# Side-chain replacements in a minibinder against a DUF7793 protein

The target was a DUF7793 domain-containing protein from Chitinophagaceae, with the sequence: MELDTPYLHLRIKDNLLVGTYPGNLHIDLDIAHAIVRTRLSFTGGRNMPSIIMSQGVVSMDKPAREYLASEEGTLGLSASAIVVSSPFSRFLGNFFLRVNKPRKMPVKIFTDRLRAEEWLQQFIQQD

The starting binder, 65 residues long, had the sequence: SELEESIKEAQKLIKEVIRLNPKPKAQDKDVAKDFDEEAEDLTDENIPVIKEAIEILKKFLKALQ

Predicted complex (target, then binder):
């Protein structure tokens, strides 16, 4: 099951929602809303752990960052792992996560896709 | 204020890490720009986290030298 749009590729693998941003994407508030609508439609509103990757440089303005971190912006996600290209970006990303509290679902940033997938396993079983 | 001084030190260190990196990743520059935007919302509650970030930034700088 796959979905491809100009701003997001989605598929389900091993009960994980796999999202990939195309390279050179700038996410403004309108695109952020579209991402959430697309995700909810694709999963049918089911809560799923997600892994987010990009094929290039993805930038995001502050209103979009705030929306995607909000209660509405995290609907349908039980956890999110974000894969970034460098330890420096991982460091700054984790700083943003710590200072933008409170967050209702776990979010963690990785430089290694396999480690991100391993971390997400704990959120697949819902009991 | 302690908050303003901590933010300025972190911003200075971020710029130095990017400037001294001989092969910077383009994403690193975007994340650094995001820091400047997010800094406007930081408060005294965040001072301990900012100070932790400063120490980590110093380690990045040492690794580049």
């Amino acid at each position: 099951m796959e979905l491809d749009t100009p701003y997001l590729h989605l598929r389900i693998k091993d009960n994980l929602l796999v999202g990939t941003y195309p390279g050179n994407l700038h996410i403004d508030l309108d695109i952020a809303h579209a991402i959430v609508r697309t995700r909810l439609s694709f999963t049918g509103g089911r809560n799923m752990p997600s892994i987010i990757m990009s094929q290039g440089v993805v930038s995001m303005d502050k209103p979009a960052r705030e929306y995607l971190a909000s209660e509405e912006g995290t609907l349908g996600l039980s956890a999110s792992a974000i894969v970034v290209s460098s330890p420096f970006s991982r460091f700054l990303g984790n700083f943003f996560l710590r200072v933008n509290k409170p967050r209702k679902m776990p979010v963690k940033i990785f430089t290694d896709r396999l480690r991100a997938e391993e971390w997400l396993q704990q959120f697949i079983q819902q009991d | 204020s302690e908050l303003e001084e901590s933010i300025k030190e972190a911003q200075k260190l971020i710029k130095e890490v990017i400037r001294l990196n001989p092969k910077p990743k383009a994403q690193d520059k975007d994340v650094a720009k995001d820091f400047d935007e997010e800094a406007e919302d930081l408060t005294d509650e965040n001072i301990p986290v900012i100070k932790e970030a400063i120490e980590i930034l110093k380690k990045f700088l040492k690794a580049l030298q």

The target site centred on a hydrophobic helical surface formed by Phe88, Phe91, Leu92, Phe95, Phe96 and Val99. It was bordered by a polar cluster of Ser85, Ser86 and Ser89, a loop around Val58, and the basic residues Lys62, Arg65 and Arg98. All structures and effects described here were predicted, and none rests on a binding measurement. Each design was built on, and compared with, the best one so far, termed the baseline.

## Arginine in place of Glu52 and leucine in place of Ala53

Arginine in place of Glu52, together with leucine in place of Ala53, was predicted to be deleterious. In helix 3, Glu52 had formed a salt bridge with target Arg98, whereas the like-charged arginine found no lasting partner. Leu53 still met target Phe91 and Phe95, but neighbouring binder residues lost contact with those rings, suggesting crowding. Neither replacement was tested alone.

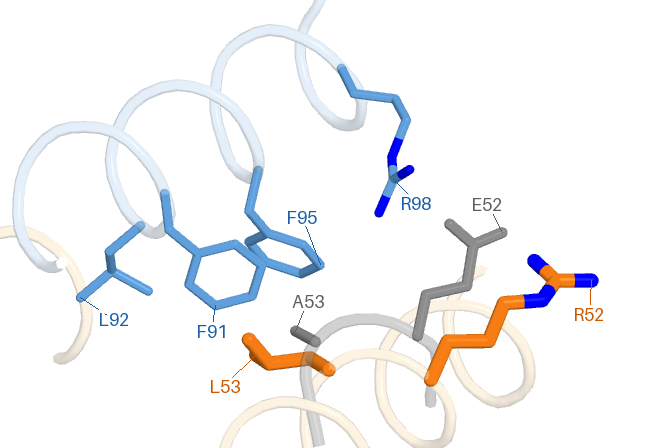
Arg52 and Leu53 near target Phe91, Phe95 and Arg98, with old side chains gray, new ones orange and target residues blue. These views use one predicted model apiece and draw its polar contacts as dashes; the text follows the consensus of the predictions, so the two can differ.

## Leucine in place of Val17

With leucine in place of Val17, the modelled interface deteriorated sharply. Both side chains reached from helix 1 to target Phe88, and binder Lys25 even gained a hydrogen bond to the backbone of target Ser85. The contacts did not explain the loss.

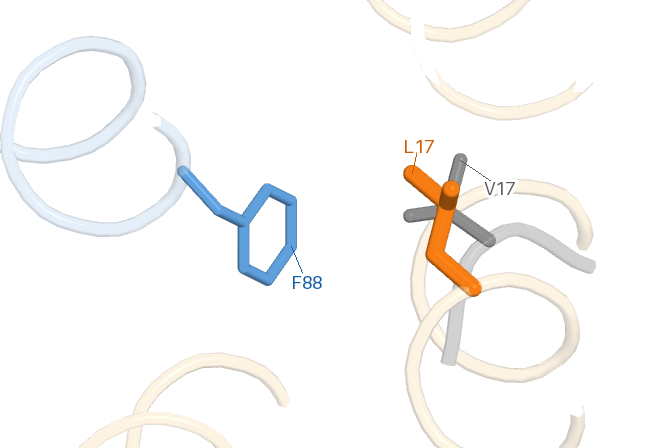
Leucine in place of Val17, beside target Phe88.

## Glutamate in place of Gln27 and phenylalanine in place of Leu42

Combining glutamate in place of Gln27 with phenylalanine in place of Leu42 gave a predicted gain, and both entered the baseline. In helix 2, Glu27 kept the hydrogen bonds to target Ser85 and added others to target Ser89 and the Ser86 backbone. Phe42, in a loop, lay against target Phe95 and Val99 as leucine had, offering a broader, aromatic surface. This design alone could not apportion the credit.

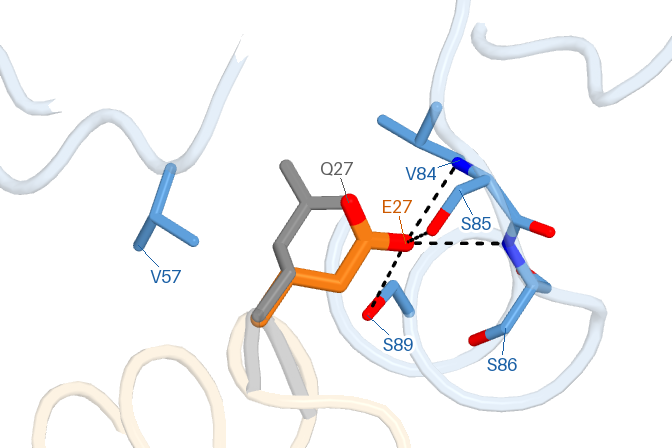
Glutamate in place of Gln27, near target Ser85, Ser86 and Ser89.

## Tyrosine in place of Val49

Tyrosine in place of Val49 was predicted to be neutral and was not retained. This helix 3 position kept its contacts with target Arg98 and Val99 but gave up Phe95, apparently at little net cost.

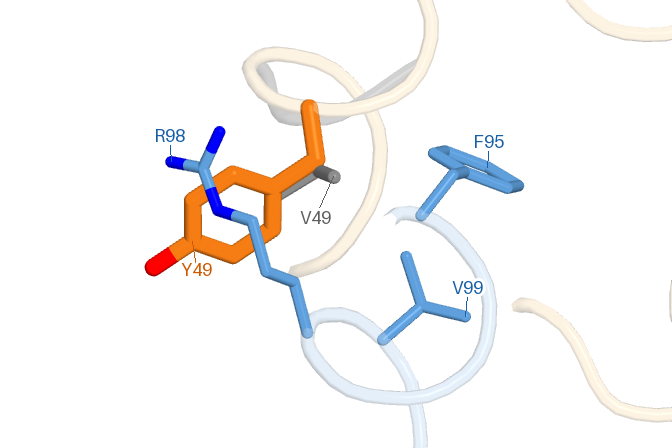
Tyrosine in place of Val49, with target Phe95, Arg98 and Val99.

## Threonine in place of Lys25

The modelled interface improved with threonine in place of Lys25, which was carried forward. Both loop residues only grazed the target near Ser85. Nearby, however, binder Asp28 gained a backbone hydrogen bond to target Ser89, and binder Glu27 and Asp30 settled against target Val84 and Val58, respectively, although Glu27 lost some hydrogen bonding. Threonine often stabilises the start of a helix, so it may have acted by positioning helix 2.

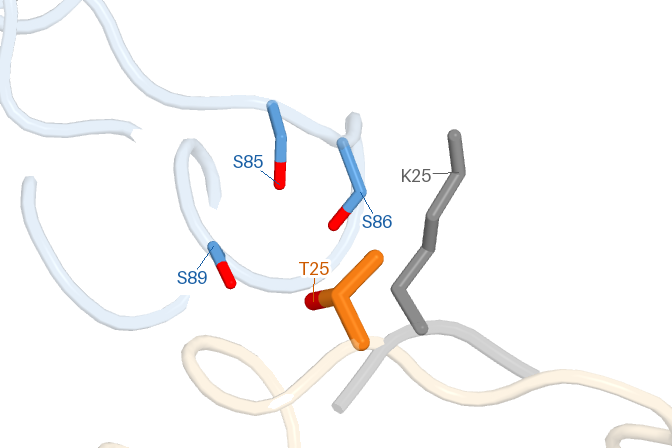
Threonine in place of Lys25, near target Ser85, Ser86 and Ser89.

## Alanine in place of Phe60

Alanine in place of Phe60 was predicted to weaken binding greatly. The ring had extended from helix 3 across target Pro87, Phe88 and Phe91. A methyl group maintained none of these contacts and probably left that hydrophobic patch poorly covered.

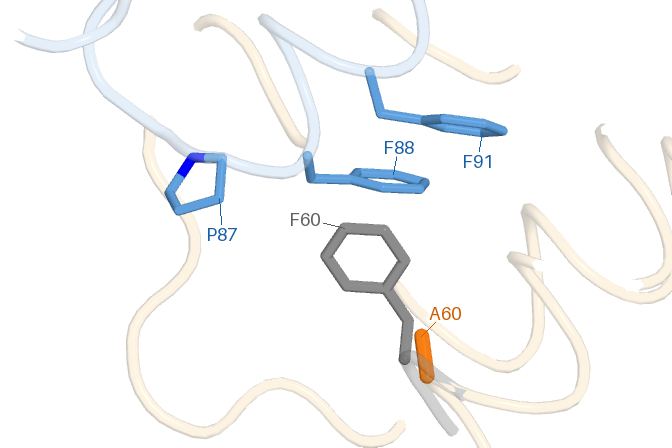
Alanine in place of Phe60, with target Pro87, Phe88 and Phe91.

## Tryptophan in place of Glu37

Tryptophan in place of Glu37 brought a large predicted loss. In helix 2, the glutamate had formed a salt bridge with target Arg65 and a backbone hydrogen bond to target Lys62. The indole instead rested against target Lys62 and Phe96, seemingly a poor exchange for charge pairing at this basic edge.

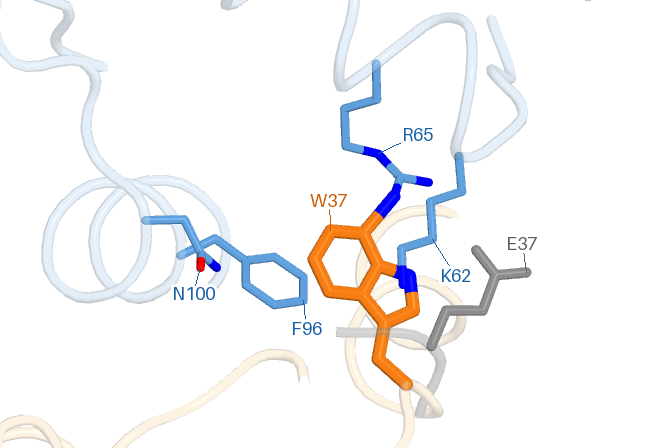
Tryptophan in place of Glu37, near target Lys62, Arg65 and Phe96.

## Isoleucine in place of Phe60

Isoleucine in place of Phe60 was predicted to be strongly deleterious. It only brushed target Phe88 and no longer engaged Pro87 or Phe91. Taken with the alanine result, this suggested that hydrophobicity was insufficient without the reach and flat face of the ring.

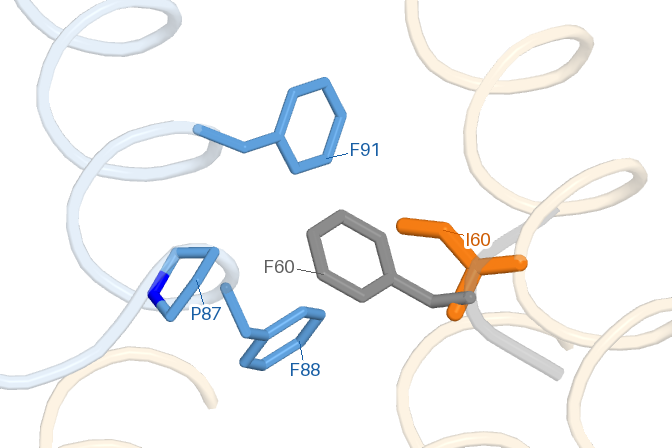
Isoleucine in place of Phe60, with target Pro87, Phe88 and Phe91.

## Lysine in place of Ala26

With lysine in place of Ala26, the modelled interface deteriorated. The contact made by this early helix 2 residue moved from target Val58 to Val57, and binder Asp30 also lost its hold on Val58. A small side chain may let the helix sit closer to this target loop.

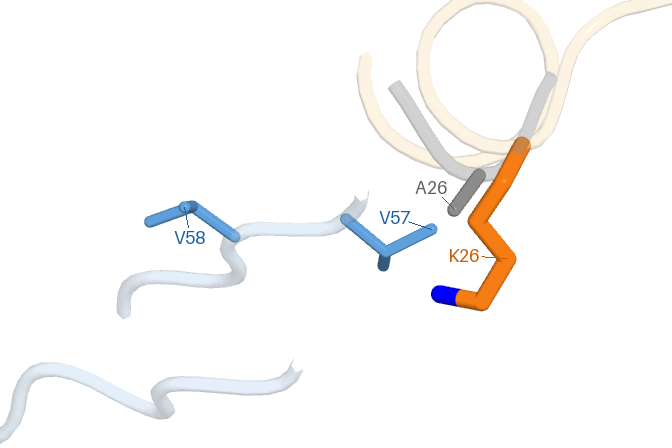
Lysine in place of Ala26, beside target Val57 and Val58.

## Glutamine in place of Glu27

Glutamine in place of Glu27, restoring the starting residue, was predicted to strengthen binding and joined the baseline. It preserved the contacts with target Val84, Ser85 and Ser89 and added hydrogen bonds to the side chain and backbone of target Ser54. An amide can donate hydrogen bonds as well as accept them, a plausible advantage over a carboxylate. By inference, the earlier paired gain probably came from Phe42.

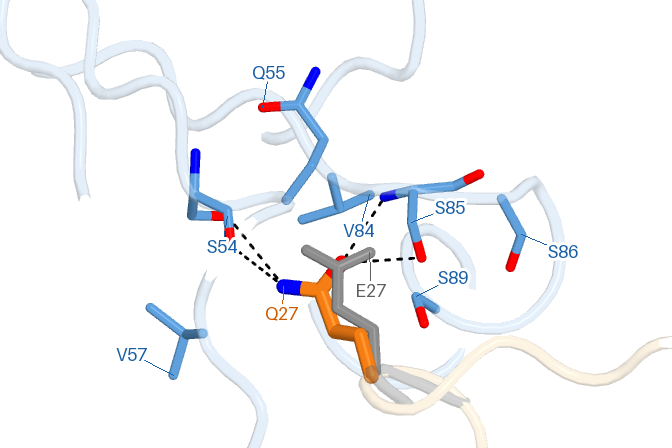
Glutamine in place of Glu27, among target Ser54, Val84, Ser85 and Ser89.

## Threonine in place of Glu38

Threonine in place of Glu38 produced no clear predicted change and was set aside. In helix 2, glutamate had paired with target Arg65 and lain against Phe96, whereas threonine scarcely reached either. The salt bridge seemed dispensable, perhaps because binder Asp34 and Glu37 also engaged that arginine.

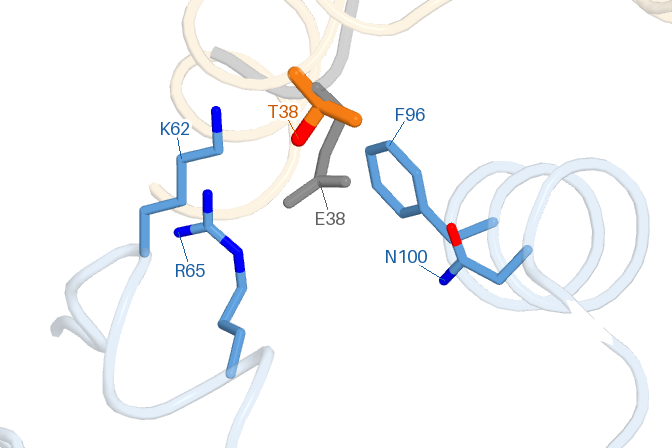
Threonine in place of Glu38, near target Arg65 and Phe96.

## Asparagine in place of Asp34

Asparagine in place of Asp34 was predicted to be neutral, leaving the baseline unchanged. The similarly shaped amide preserved the packing from helix 2 against target Arg65 and Phe96. A hydrogen bond to Arg65 replaced the salt bridge and appeared to be an adequate substitute.

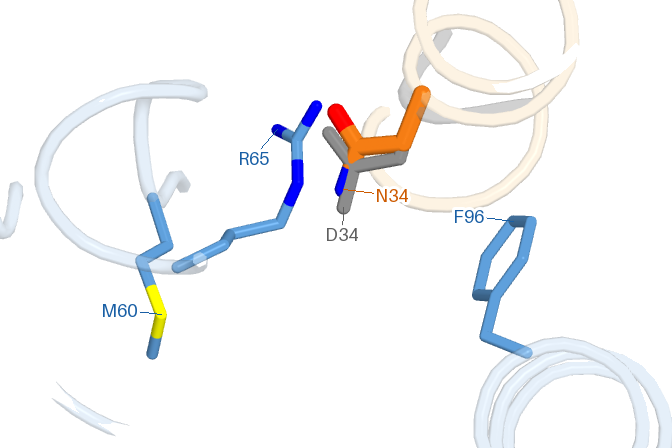
Asparagine in place of Asp34, with target Met60, Arg65 and Phe96.

## Phenylalanine in place of Glu38

Phenylalanine in place of Glu38 led to a predicted loss. The ring touched target Lys62, Arg65, Glu66 and Phe96 but could not form the salt bridge. Since threonine had given up that bridge without penalty, the likelier cause was nonpolar bulk among charged side chains.

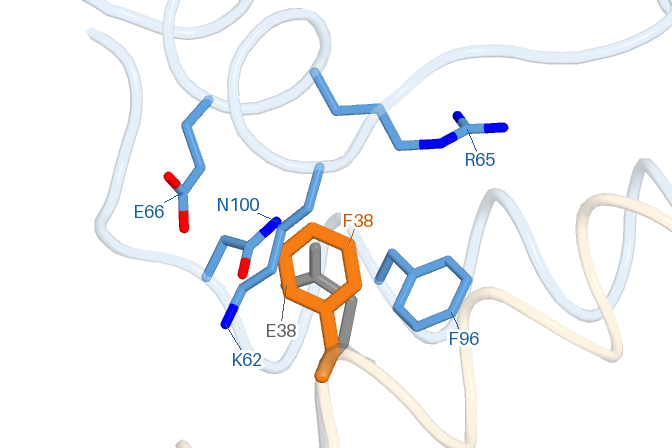
Phenylalanine in place of Glu38, among target Lys62, Arg65, Glu66 and Phe96.

## Glutamate in place of Ala53

Glutamate in place of Ala53 was predicted to be severely deleterious. Alanine had fitted against target Phe91 and Phe95, where burying a carboxylate would presumably be costly. The binder could no longer be placed reliably on the target, so no new contacts could be assigned.

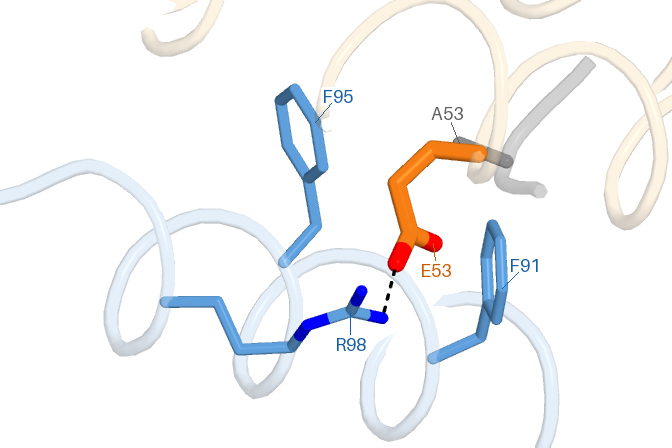
Glutamate in place of Ala53, with target Phe91, Phe95 and Arg98.

## Alanine in place of Ile18 and of Glu38

With alanine in place of both Ile18 and Glu38, the modelled interface deteriorated markedly. In helix 1, Ala18 hardly reached target Phe88, against which isoleucine had packed. Ala38 kept target Phe96 but lost the bridge to Arg65. The tolerance of threonine at position 38 pointed to Ile18 as the costlier removal, although it was not tested separately.

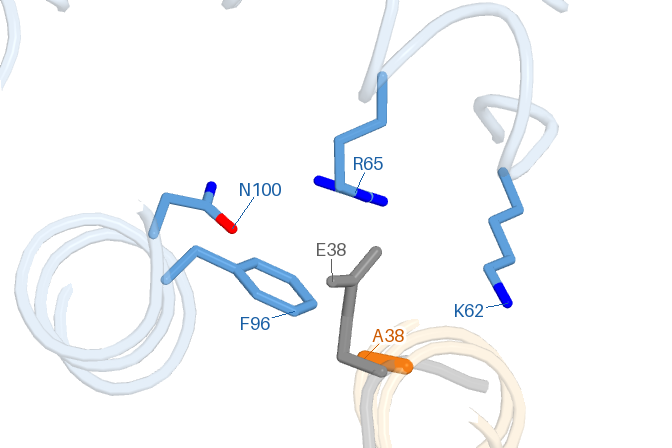
Alanine in place of Glu38, near target Arg65 and Phe96.

## Aspartate in place of Val49

Aspartate in place of Val49 left predicted binding about the same and was not adopted. It formed a salt bridge with target Arg98 and stayed against Val99, but lost Phe95. The new charge pair may have offset the reduced hydrophobic contact.

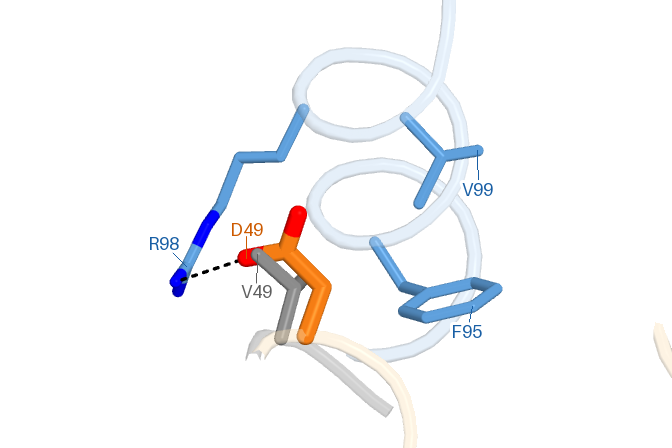
Aspartate in place of Val49, with target Phe95, Arg98 and Val99.

## Arginine in place of Asn46 and of Leu57

Arginine in place of both Asn46 and Leu57, in helix 3, was predicted to weaken binding substantially. Arg46 exchanged packing against target Val99 for hydrogen bonds to the backbone of Val99 and Asn100. Arg57 kept leucine's contact with target Phe91 and also reached Asn94 and Phe95. The whole binder shifted, however, separating its Ile18 from target Phe88 and its Thr25 from target Ser85. A long, charged residue on the aromatic surface may have forced the move, but neither replacement was isolated.

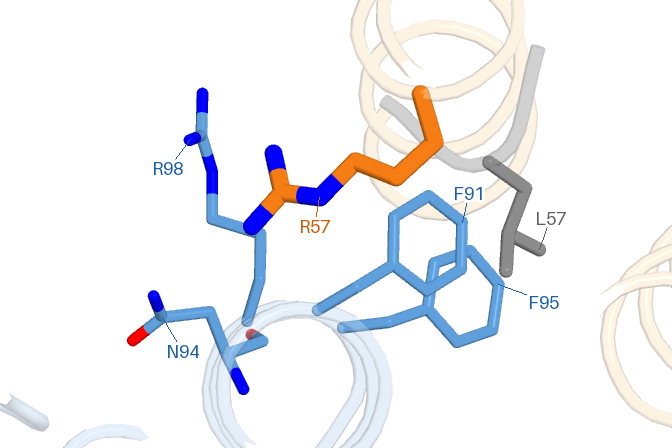
Arginine in place of Leu57, near target Phe91, Asn94 and Phe95, with the old binder superimposed on the new pose.

## Leucine in place of Asp30

Leucine in place of Asp30 gave neither a predicted gain nor a loss and was not kept. From helix 2, it maintained contact with target Val58 and Ser59 and added Val57, while forfeiting a hydrogen bond to the backbone of target Met60. Polar and nonpolar contacts seemed roughly interchangeable here.

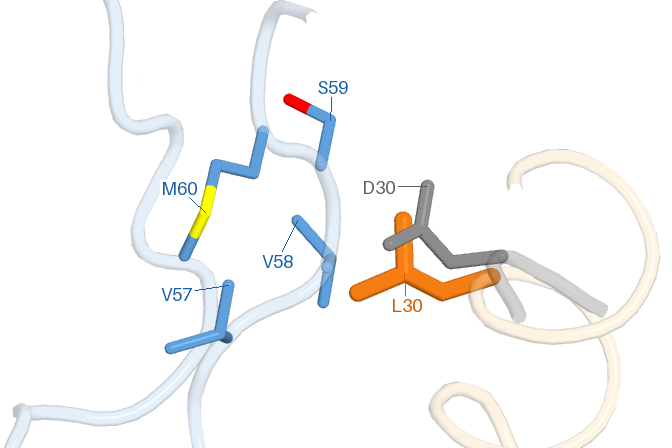
Leucine in place of Asp30, beside target Val57, Val58, Ser59 and Met60.

## Tyrosine in place of Gln27

Tyrosine in place of Gln27 caused a large predicted loss. The ring still lay against target Val84 and Ser89, but the hydrogen bonds to target Ser54 and Ser85 disappeared, as did that from binder Thr25 to Ser85. This polar niche appeared to need a slimmer, more flexible partner.

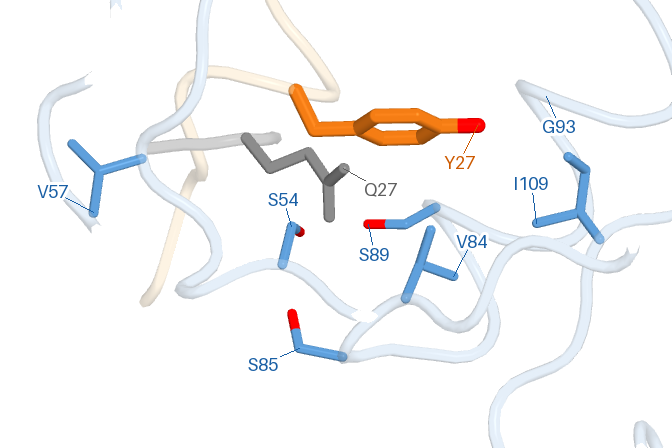
Tyrosine in place of Gln27, among target Ser54, Val84, Ser85 and Ser89.

## The best design and the preferences of the target

The best design carried threonine in place of Lys25 and phenylalanine in place of Leu42. Its interface was modelled with confidence and represented a large predicted gain over the start.

Its sequence was: SELEESIKEAQKLIKEVIRLNPKPTAQDKDVAKDFDEEAEDFTDENIPVIKEAIEILKKFLKALQ

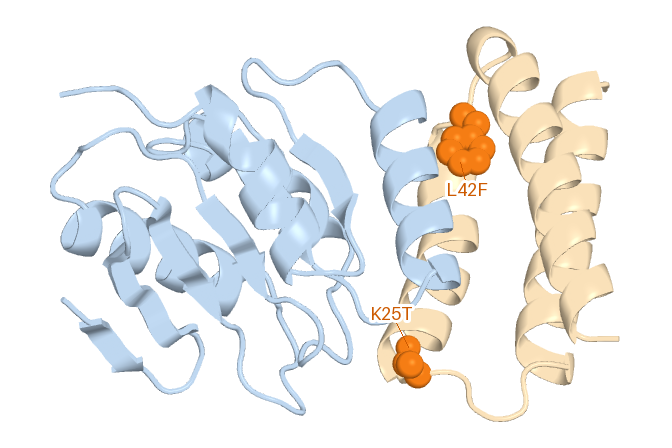
The final complex, with the target pale blue, the binder pale orange and side chains that differ from the start as orange spheres.

The predictions favoured close hydrophobic coverage of target Phe88, Phe91 and Phe95. On the binder, this meant an aromatic ring at position 60, valine at 17, a small nonpolar residue at 53 and, on less direct evidence, isoleucine at 18 and phenylalanine at 42. Near the target's serines and Val58 loop, they favoured threonine at binder position 25, alanine at 26 and a hydrogen-bonding glutamine at 27. Opposite target Arg65, glutamate was preferred to tryptophan at 37, while the charge at either 34 or 38 could be spared. Binder positions 30 and 49 tolerated quite different chemistry without benefit.

The predictions disfavoured charge against the target's aromatic surface, smaller residues at binder position 60, and bulky rings at 27, 37 or 38, even where such rings made new contacts.